Tuning an antibody against a mycobacterial transcriptional regulator

The antibody covers two helices and the glycine-rich turn between them on a transcriptional regulatory protein from Mycobacteriaceae, and reaches toward the protein's arginine-rich tail. All structures and binding changes described here are computational predictions, not experimental observations.

Target sequence: MATTKPDKLRDRQLVELRNAYEGGASIRTLAASTGRSYGSVHSMLRESGVAMRSRGGPNHRTRSR

Starting antibody variable domains: VH: QVQLQQSGSELVRPGASVKLSCKASGYTFTSLGVHWVKQRPGQGLEWIGTIVLQSGRKYYDEKFKNKATLTVDTSSSTAFMQLSSLTSEDSAVYFCTRFVYDDETEETYQYWGQGTLVTVSA VL: QAVVTQESALTTSPGETVTLTCRSSTGAVRLPQIANWVQEKPDHFFTGLIGDGNVRAPGVPARFSGSLIGHKAALTITGAQTEDESVYFCALIYSPPLVFGGGTKLTVL

Here is the predicted structure of the unmutated complex.
Amino acid sequence: MATTKPDKLRDRQLVELRNAYEGGASIRTLAASTGRSYGSVHSMLRESGVAMRSRGGPNHRTRSR
Amino acid sequence: QVQLQQSGSELVRPGASVKLSCKASGYTFTSLGVHWVKQRPGQGLEWIGTIVLQSGRKYYDEKFKNKATLTVDTSSSTAFMQLSSLTSEDSAVYFCTRFVYDDETEETYQYWGQGTLVTVSA
Amino acid sequence: QAVVTQESALTTSPGETVTLTCRSSTGAVRLPQIANWVQEKPDHFFTGLIGDGNVRAPGVPARFSGSLIGHKAALTITGAQTEDESVYFCALIYSPPLVFGGGTKLTVL
Repeated sequence: MATTKPDKLRDRQLVELRNAYEGGASIRTLAASTGRSYGSVHSMLRESGVAMRSRGGPNHRTRSR
Repeated sequence: QVQLQQSGSELVRPGASVKLSCKASGYTFTSLGVHWVKQRPGQGLEWIGTIVLQSGRKYYDEKFKNKATLTVDTSSSTAFMQLSSLTSEDSAVYFCTRFVYDDETEETYQYWGQGTLVTVSA
Repeated sequence: QAVVTQESALTTSPGETVTLTCRSSTGAVRLPQIANWVQEKPDHFFTGLIGDGNVRAPGVPARFSGSLIGHKAALTITGAQTEDESVYFCALIYSPPLVFGGGTKLTVL
């Protein structure tokens, strides 16, 4: 279908990526599991409205020593 | 280090509501979800819903959309789940959990609260 | 929506290799790489074993590994120990953000 607007399939794919990412999946694993590039998944997550994860993780990184 | 501390057991009557809490310590908020999970005796685990702390986005399993309400208080790092219109089917242990993958360190973590027993009894 | 299926029970012996599997009724090709494995010990004590498909959590013994076998996520215990007797849950992250399987009761005799 037309690539200038999301179709129902693409809209569902965006939501699915967002759900998985916010559930705890990595971009790298989402790329591998969907057959997409890392950059493609990253771009789709931004398009879906996801706040991309910062460098913060559990207990703030201590490796900045 | 990171702990999820859940509120104490609840004994409630049918038709009432209960609000369960899950306090995170040793963790800064990110775009990660807090998952709420139900386990009835002798049963497996059921996902109830997820709240994403920074964005406020909430996800519910269809079976729980009219049963559970998820909220968060960011100042206290506490997630809440209110269960309404309680019946005996709601008697269970309820867990909060966080599934974390750090893309920079490539490490995974699962944090589980200790569980809150809810007993609905006339 | 998605139903996640696991073996209900498996029996093994100390020193043996055992494989637990997990599949989804939807999107099986994509799901095994997003699998998470959780061990339930007595008194509702849950310990995460494997996340993001195949990444072992810190402190988890090396005998536990996650992989893809066919269209299923797999948890393999190489050289099972008596303390591995537990219930193991597969949790799949995709859409919805989380779905659990029914759990596999592993007996080590």

Numbering runs sequentially along each chain.

1. What happens when light-chain proline 32 changes to leucine? Predicted affinity rises over the starting design, making this the current lead. Neither residue holds a steady contact, but light-chain Tyr94 now rests against target Ala20 and Leu30. Removing a rigid proline may help indirectly, by letting neighboring loops settle.

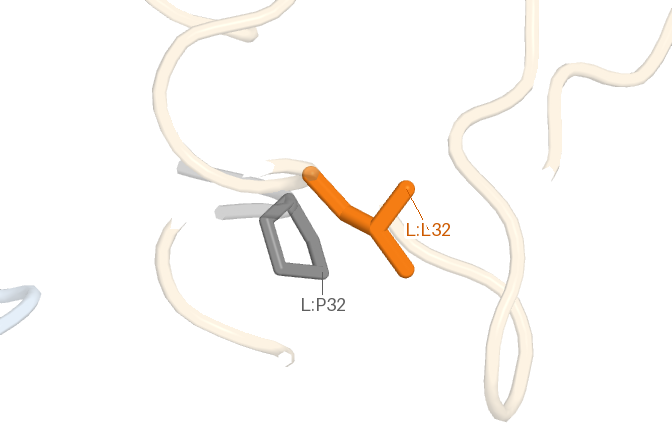
Light-chain proline 32 (gray) to leucine (orange), with no target residue (blue in other close-ups) near enough to draw. Throughout, dashed lines are the polar contacts of just the one model drawn; the text counts only contacts that most of the models share.

2. How does heavy-chain glutamate 104 to tyrosine fare? It comes out behind the current lead in the prediction. Tyrosine lies against target Arg55 but cannot keep glutamate's salt bridge to it. That loss may contribute, as may lost light-chain contacts with target Ser33 and Ala20.

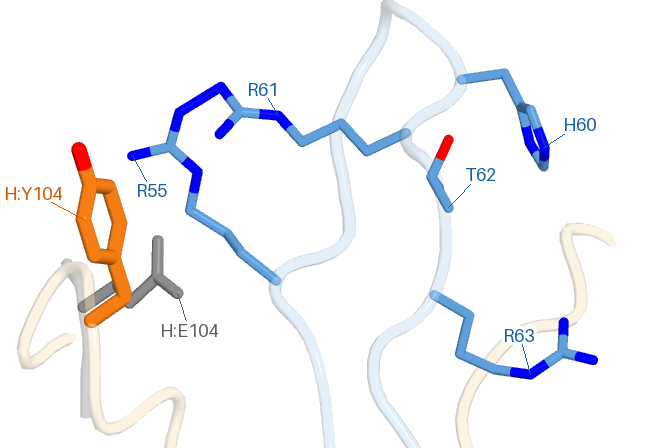
Heavy-chain glutamate 104 to tyrosine, with target Arg55, His60 and Arg63.

3. What about heavy-chain threonine 105 to leucine? Predicted affinity falls. Threonine has no steady contact, and leucine only grazes target Arg55 and Arg63, so it plausibly adds an exposed hydrophobic group in charged surroundings for little return.

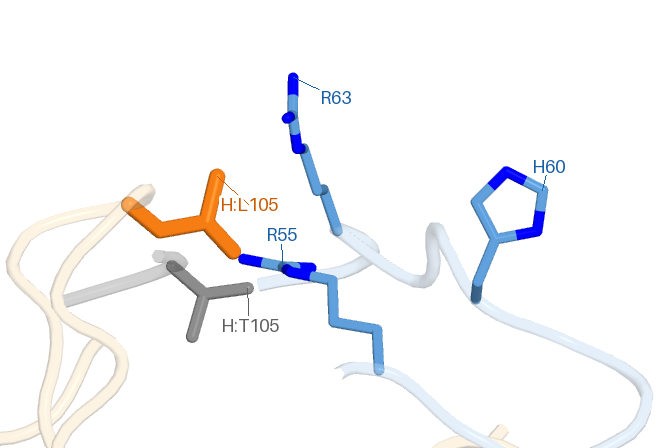
Heavy-chain threonine 105 to leucine, with target Arg55, His60 and Arg63.

4. What does heavy-chain serine 31 to asparagine do? The design scores above the current lead and replaces it. Serine hydrogen-bonds to the backbone of target Ala51 and Arg53; asparagine keeps the first bond and touches target Val50. Heavy-chain Thr28 and Thr30 gain backbone bonds to target Gly56 and Ser54, suggesting better alignment of loop and tail.

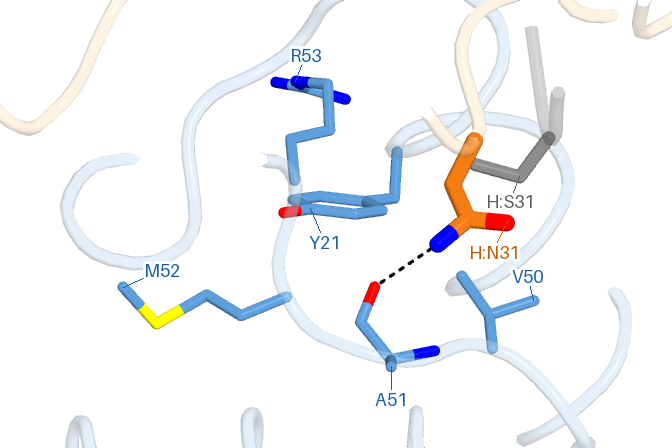
Heavy-chain serine 31 to asparagine, with target Val50, Ala51 and Arg53.

5. What follows from combining heavy-chain leucine 32 to arginine, heavy-chain aspartate 103 to glutamate and light-chain serine 95 to tryptophan? Predicted affinity is about unchanged, and the current lead stays. Arginine trades leucine's contact with target Arg53 for hydrogen bonds to the backbone of target Tyr21 and Ala25. The longer glutamate bonds to target Tyr38 and the Ile27 backbone, while tryptophan adds contact with target Val15. The loss of the tail bonds from heavy-chain Thr28 and Thr30 may offset these gains.

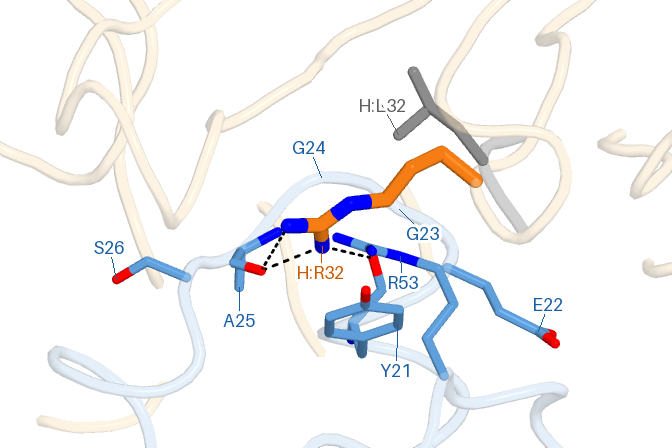
Heavy-chain leucine 32 to arginine, with target Tyr21, Ala25 and Arg53.

6. How do heavy-chain tyrosine 27 to serine, light-chain aspartate 52 to serine and light-chain proline 97 to aspartate fare together? Predicted affinity falls steeply, and the antibody cannot be placed reliably. The original residues contact target Arg55, Thr29 and Asn19, respectively, the first two with hydrogen bonds. Disturbing all three may be too much, but no single mutation can be blamed.

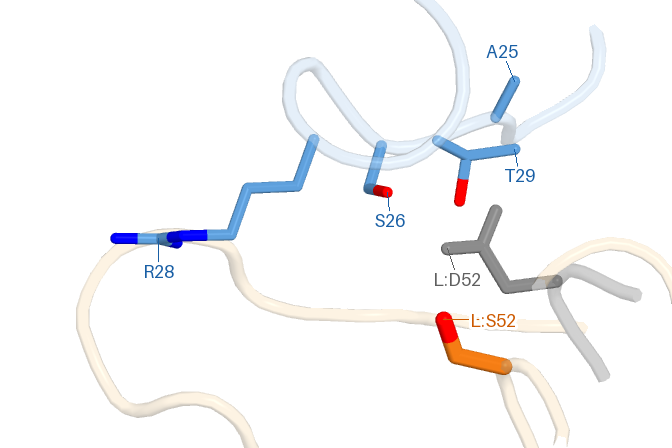
Light-chain aspartate 52 to serine, with target Ala25, Ser26, Arg28 and Thr29.

7. What if heavy-chain leucine 32 to arginine comes with light-chain valine 55 to asparagine and light-chain alanine 57 to isoleucine? This design comes out ahead in the prediction and becomes the current lead. Arginine again bonds to the backbone of target Tyr21 and Ala25, while neither light-chain position has a steady contact before or after. The antibody shifts, giving up some tail contacts as heavy-chain Asn31 bonds to target Tyr21 and heavy-chain Glu106 pairs with target Arg28. Arginine's hydrogen-bond donors plausibly suit the turn's carbonyls, but its effect is not isolated.

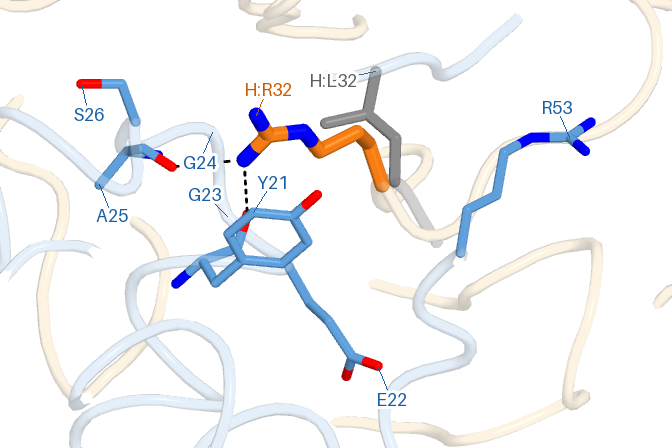
Heavy-chain leucine 32 to arginine, with target Tyr21 through Ser26 and Arg53.

8. Does heavy-chain valine 100 to glycine matter? The design scores about level with the current lead, which stays. Valine has no steady contact and glycine merely brushes target Gly24, so this side chain seems to contribute little. The salt bridge from heavy-chain Glu106 to target Arg28 disappears without evident cost.

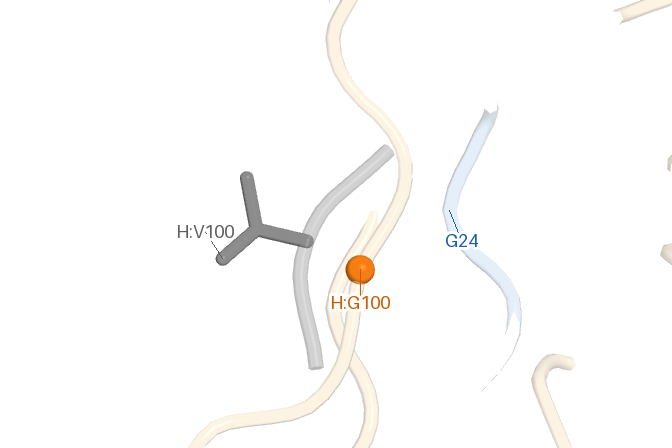
Heavy-chain valine 100 to glycine, with target Gly24.

9. What comes of heavy-chain valine 52 to glycine, light-chain leucine 31 to serine and light-chain proline 96 to asparagine? Together they score below the current lead. Glycine gives up most of valine's packing against target Glu22, and the light-chain positions lose faint contacts with target Ser33 and Asn19. Light-chain Tyr94 also loses its backbone bond to target Ala20. Reduced packing and looser loops could both contribute.

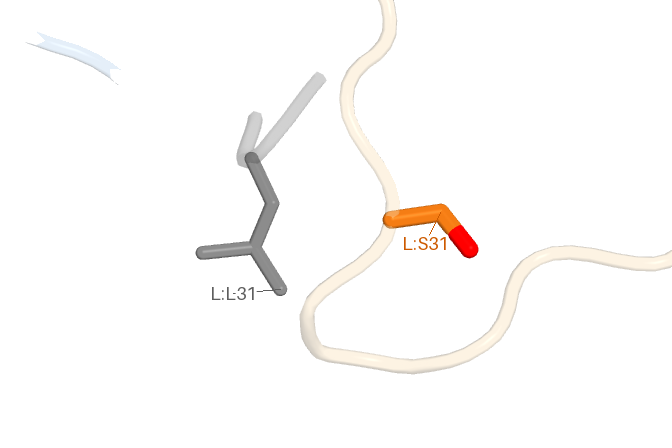
Light-chain leucine 31 to serine, with the old binder laid onto the new pose and no target residue near enough to draw.

10. How does heavy-chain tyrosine 59 to leucine compare? Predicted affinity holds roughly steady, and the mutation is not kept. Leucine still touches target Asn19 but cannot make tyrosine's hydrogen bonds to target Arg18 and Glu22. New bonds to that asparagine from heavy-chain Arg57 and light-chain Ser95 may compensate.

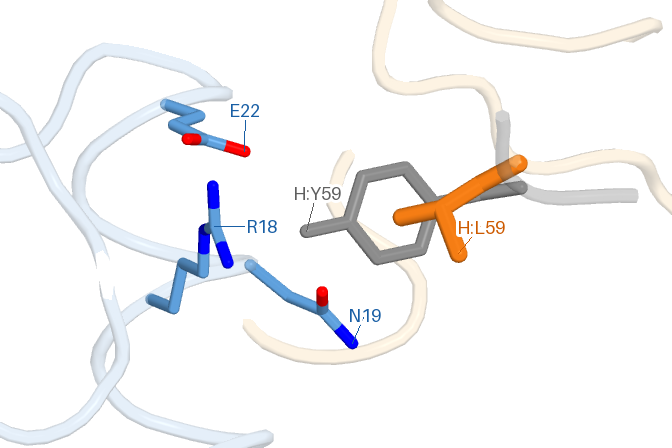
Heavy-chain tyrosine 59 to leucine, with target Arg18, Asn19 and Glu22.

11. And heavy-chain glutamate 104 to glutamine? The prediction is about even, so glutamate stays. In the current lead it touches target Arg63 without a salt bridge, and glutamine makes no lasting contact. The charge seems dispensable in this pose; tyrosine's earlier setback may reflect its bulk or the salt bridge present then.

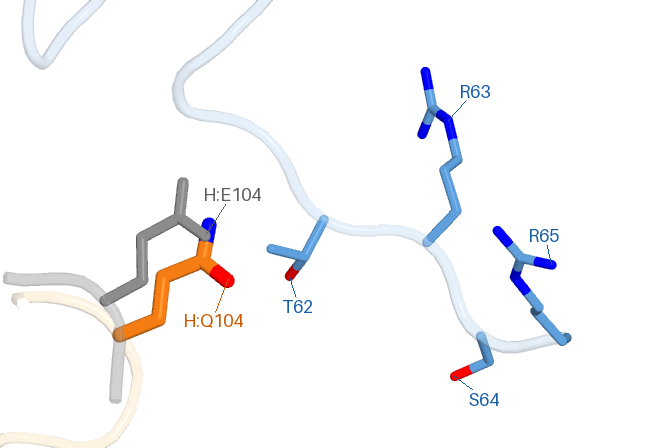
Heavy-chain glutamate 104 to glutamine, with target Thr62 through Arg65.

12. What is the effect of heavy-chain arginine 57 to leucine? Predicted affinity falls. Leucine keeps contact with target Arg18, but the salt bridge to target Glu22 and the bond to the target's Gly49 backbone vanish, and the antibody shifts. Those interactions apparently outweigh any repulsion between the two arginines.

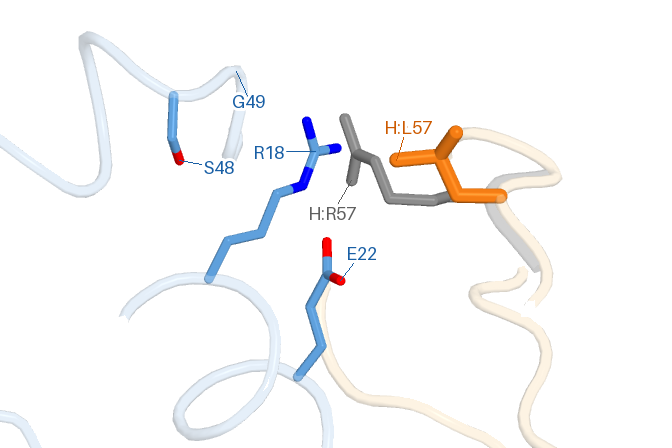
Heavy-chain arginine 57 to leucine, with target Arg18, Glu22 and Gly49.

13. Where does light-chain isoleucine 93 to serine land? It comes out behind in the prediction. Isoleucine covers target Ala20, Gly23 and Gly24, whereas serine scarcely reaches the first two, and the pose moves. Such small target residues probably need the antibody to supply the nonpolar bulk.

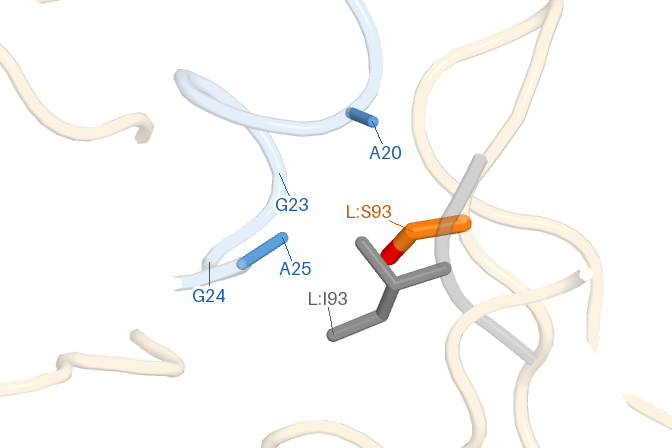
Light-chain isoleucine 93 to serine, with target Ala20, Gly23 and Gly24.

14. What happens with heavy-chain glycine 33 to lysine? The design scores far below the current lead, and no dependable pose emerges. Glycine makes a backbone-to-backbone hydrogen bond with target Glu22, an approach that probably leaves no room for a long side chain.

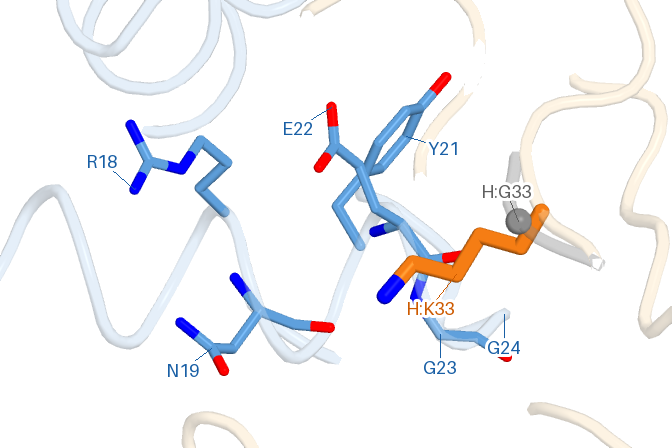
Heavy-chain glycine 33 to lysine, laid onto the earlier design's pose, with target Tyr21, Glu22 and Gly23.

15. What does heavy-chain aspartate 103 to asparagine do? Predicted affinity is about the same, and the current lead stays. Aspartate only skims target Tyr21, Ile27 and Tyr38, and asparagine holds no steady contact, so there seems little to lose.

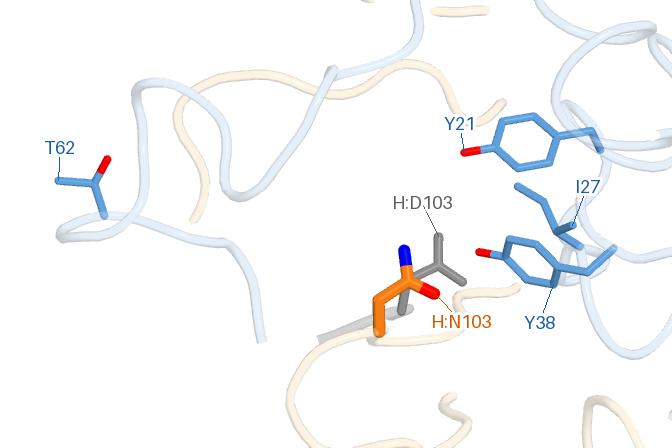
Heavy-chain aspartate 103 to asparagine, with target Tyr21, Ile27 and Tyr38.

Design 7 is the best overall, with predicted affinity far above the start and an interface modelled with moderate confidence. Its heavy-chain mutations are serine 31 to asparagine and leucine 32 to arginine. Its light-chain mutations are valine 55 to asparagine, alanine 57 to isoleucine and proline 32 to leucine, which in this model touches target Ser33 and Thr34.

Final sequences: VH: QVQLQQSGSELVRPGASVKLSCKASGYTFTNRGVHWVKQRPGQGLEWIGTIVLQSGRKYYDEKFKNKATLTVDTSSSTAFMQLSSLTSEDSAVYFCTRFVYDDETEETYQYWGQGTLVTVSA VL: QAVVTQESALTTSPGETVTLTCRSSTGAVRLLQIANWVQEKPDHFFTGLIGDGNNRIPGVPARFSGSLIGHKAALTITGAQTEDESVYFCALIYSPPLVFGGGTKLTVL

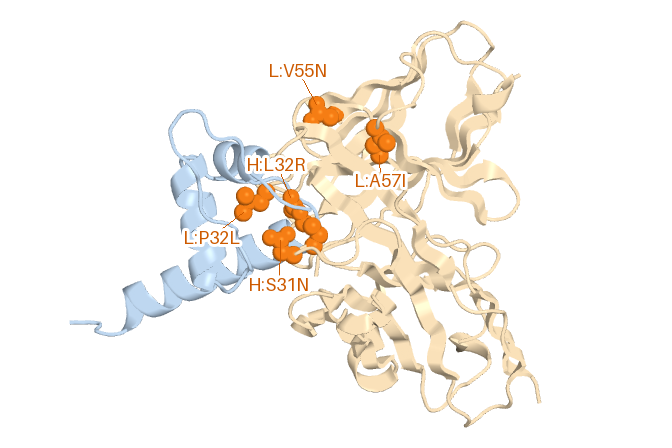
The final complex, with the target pale blue, the binder pale orange and side chains that differ from the start as orange spheres.

The predictions favor a close fit around target Ala20 through Ala25. That means a tiny glycine at heavy-chain 33 for the backbone approach, a positive arginine at heavy-chain 57 to pair with target Glu22, and nonpolar bulk at light-chain 93 over the turn. They also favor asparagine at heavy-chain 31 and leucine at light-chain 32. Support for heavy-chain Arg32, heavy-chain Val52 and light-chain Asp52 is less direct, since each changes only alongside other mutations. Heavy-chain positions 59, 100 and 103 tolerate the substitutions tried, and 104 accepts glutamine. The predictions argue against crowding the turn, stripping its packing or the salt bridge to target Glu22, and placing bulky, largely nonpolar side chains at heavy-chain 104 or 105, beside the target's charged tail.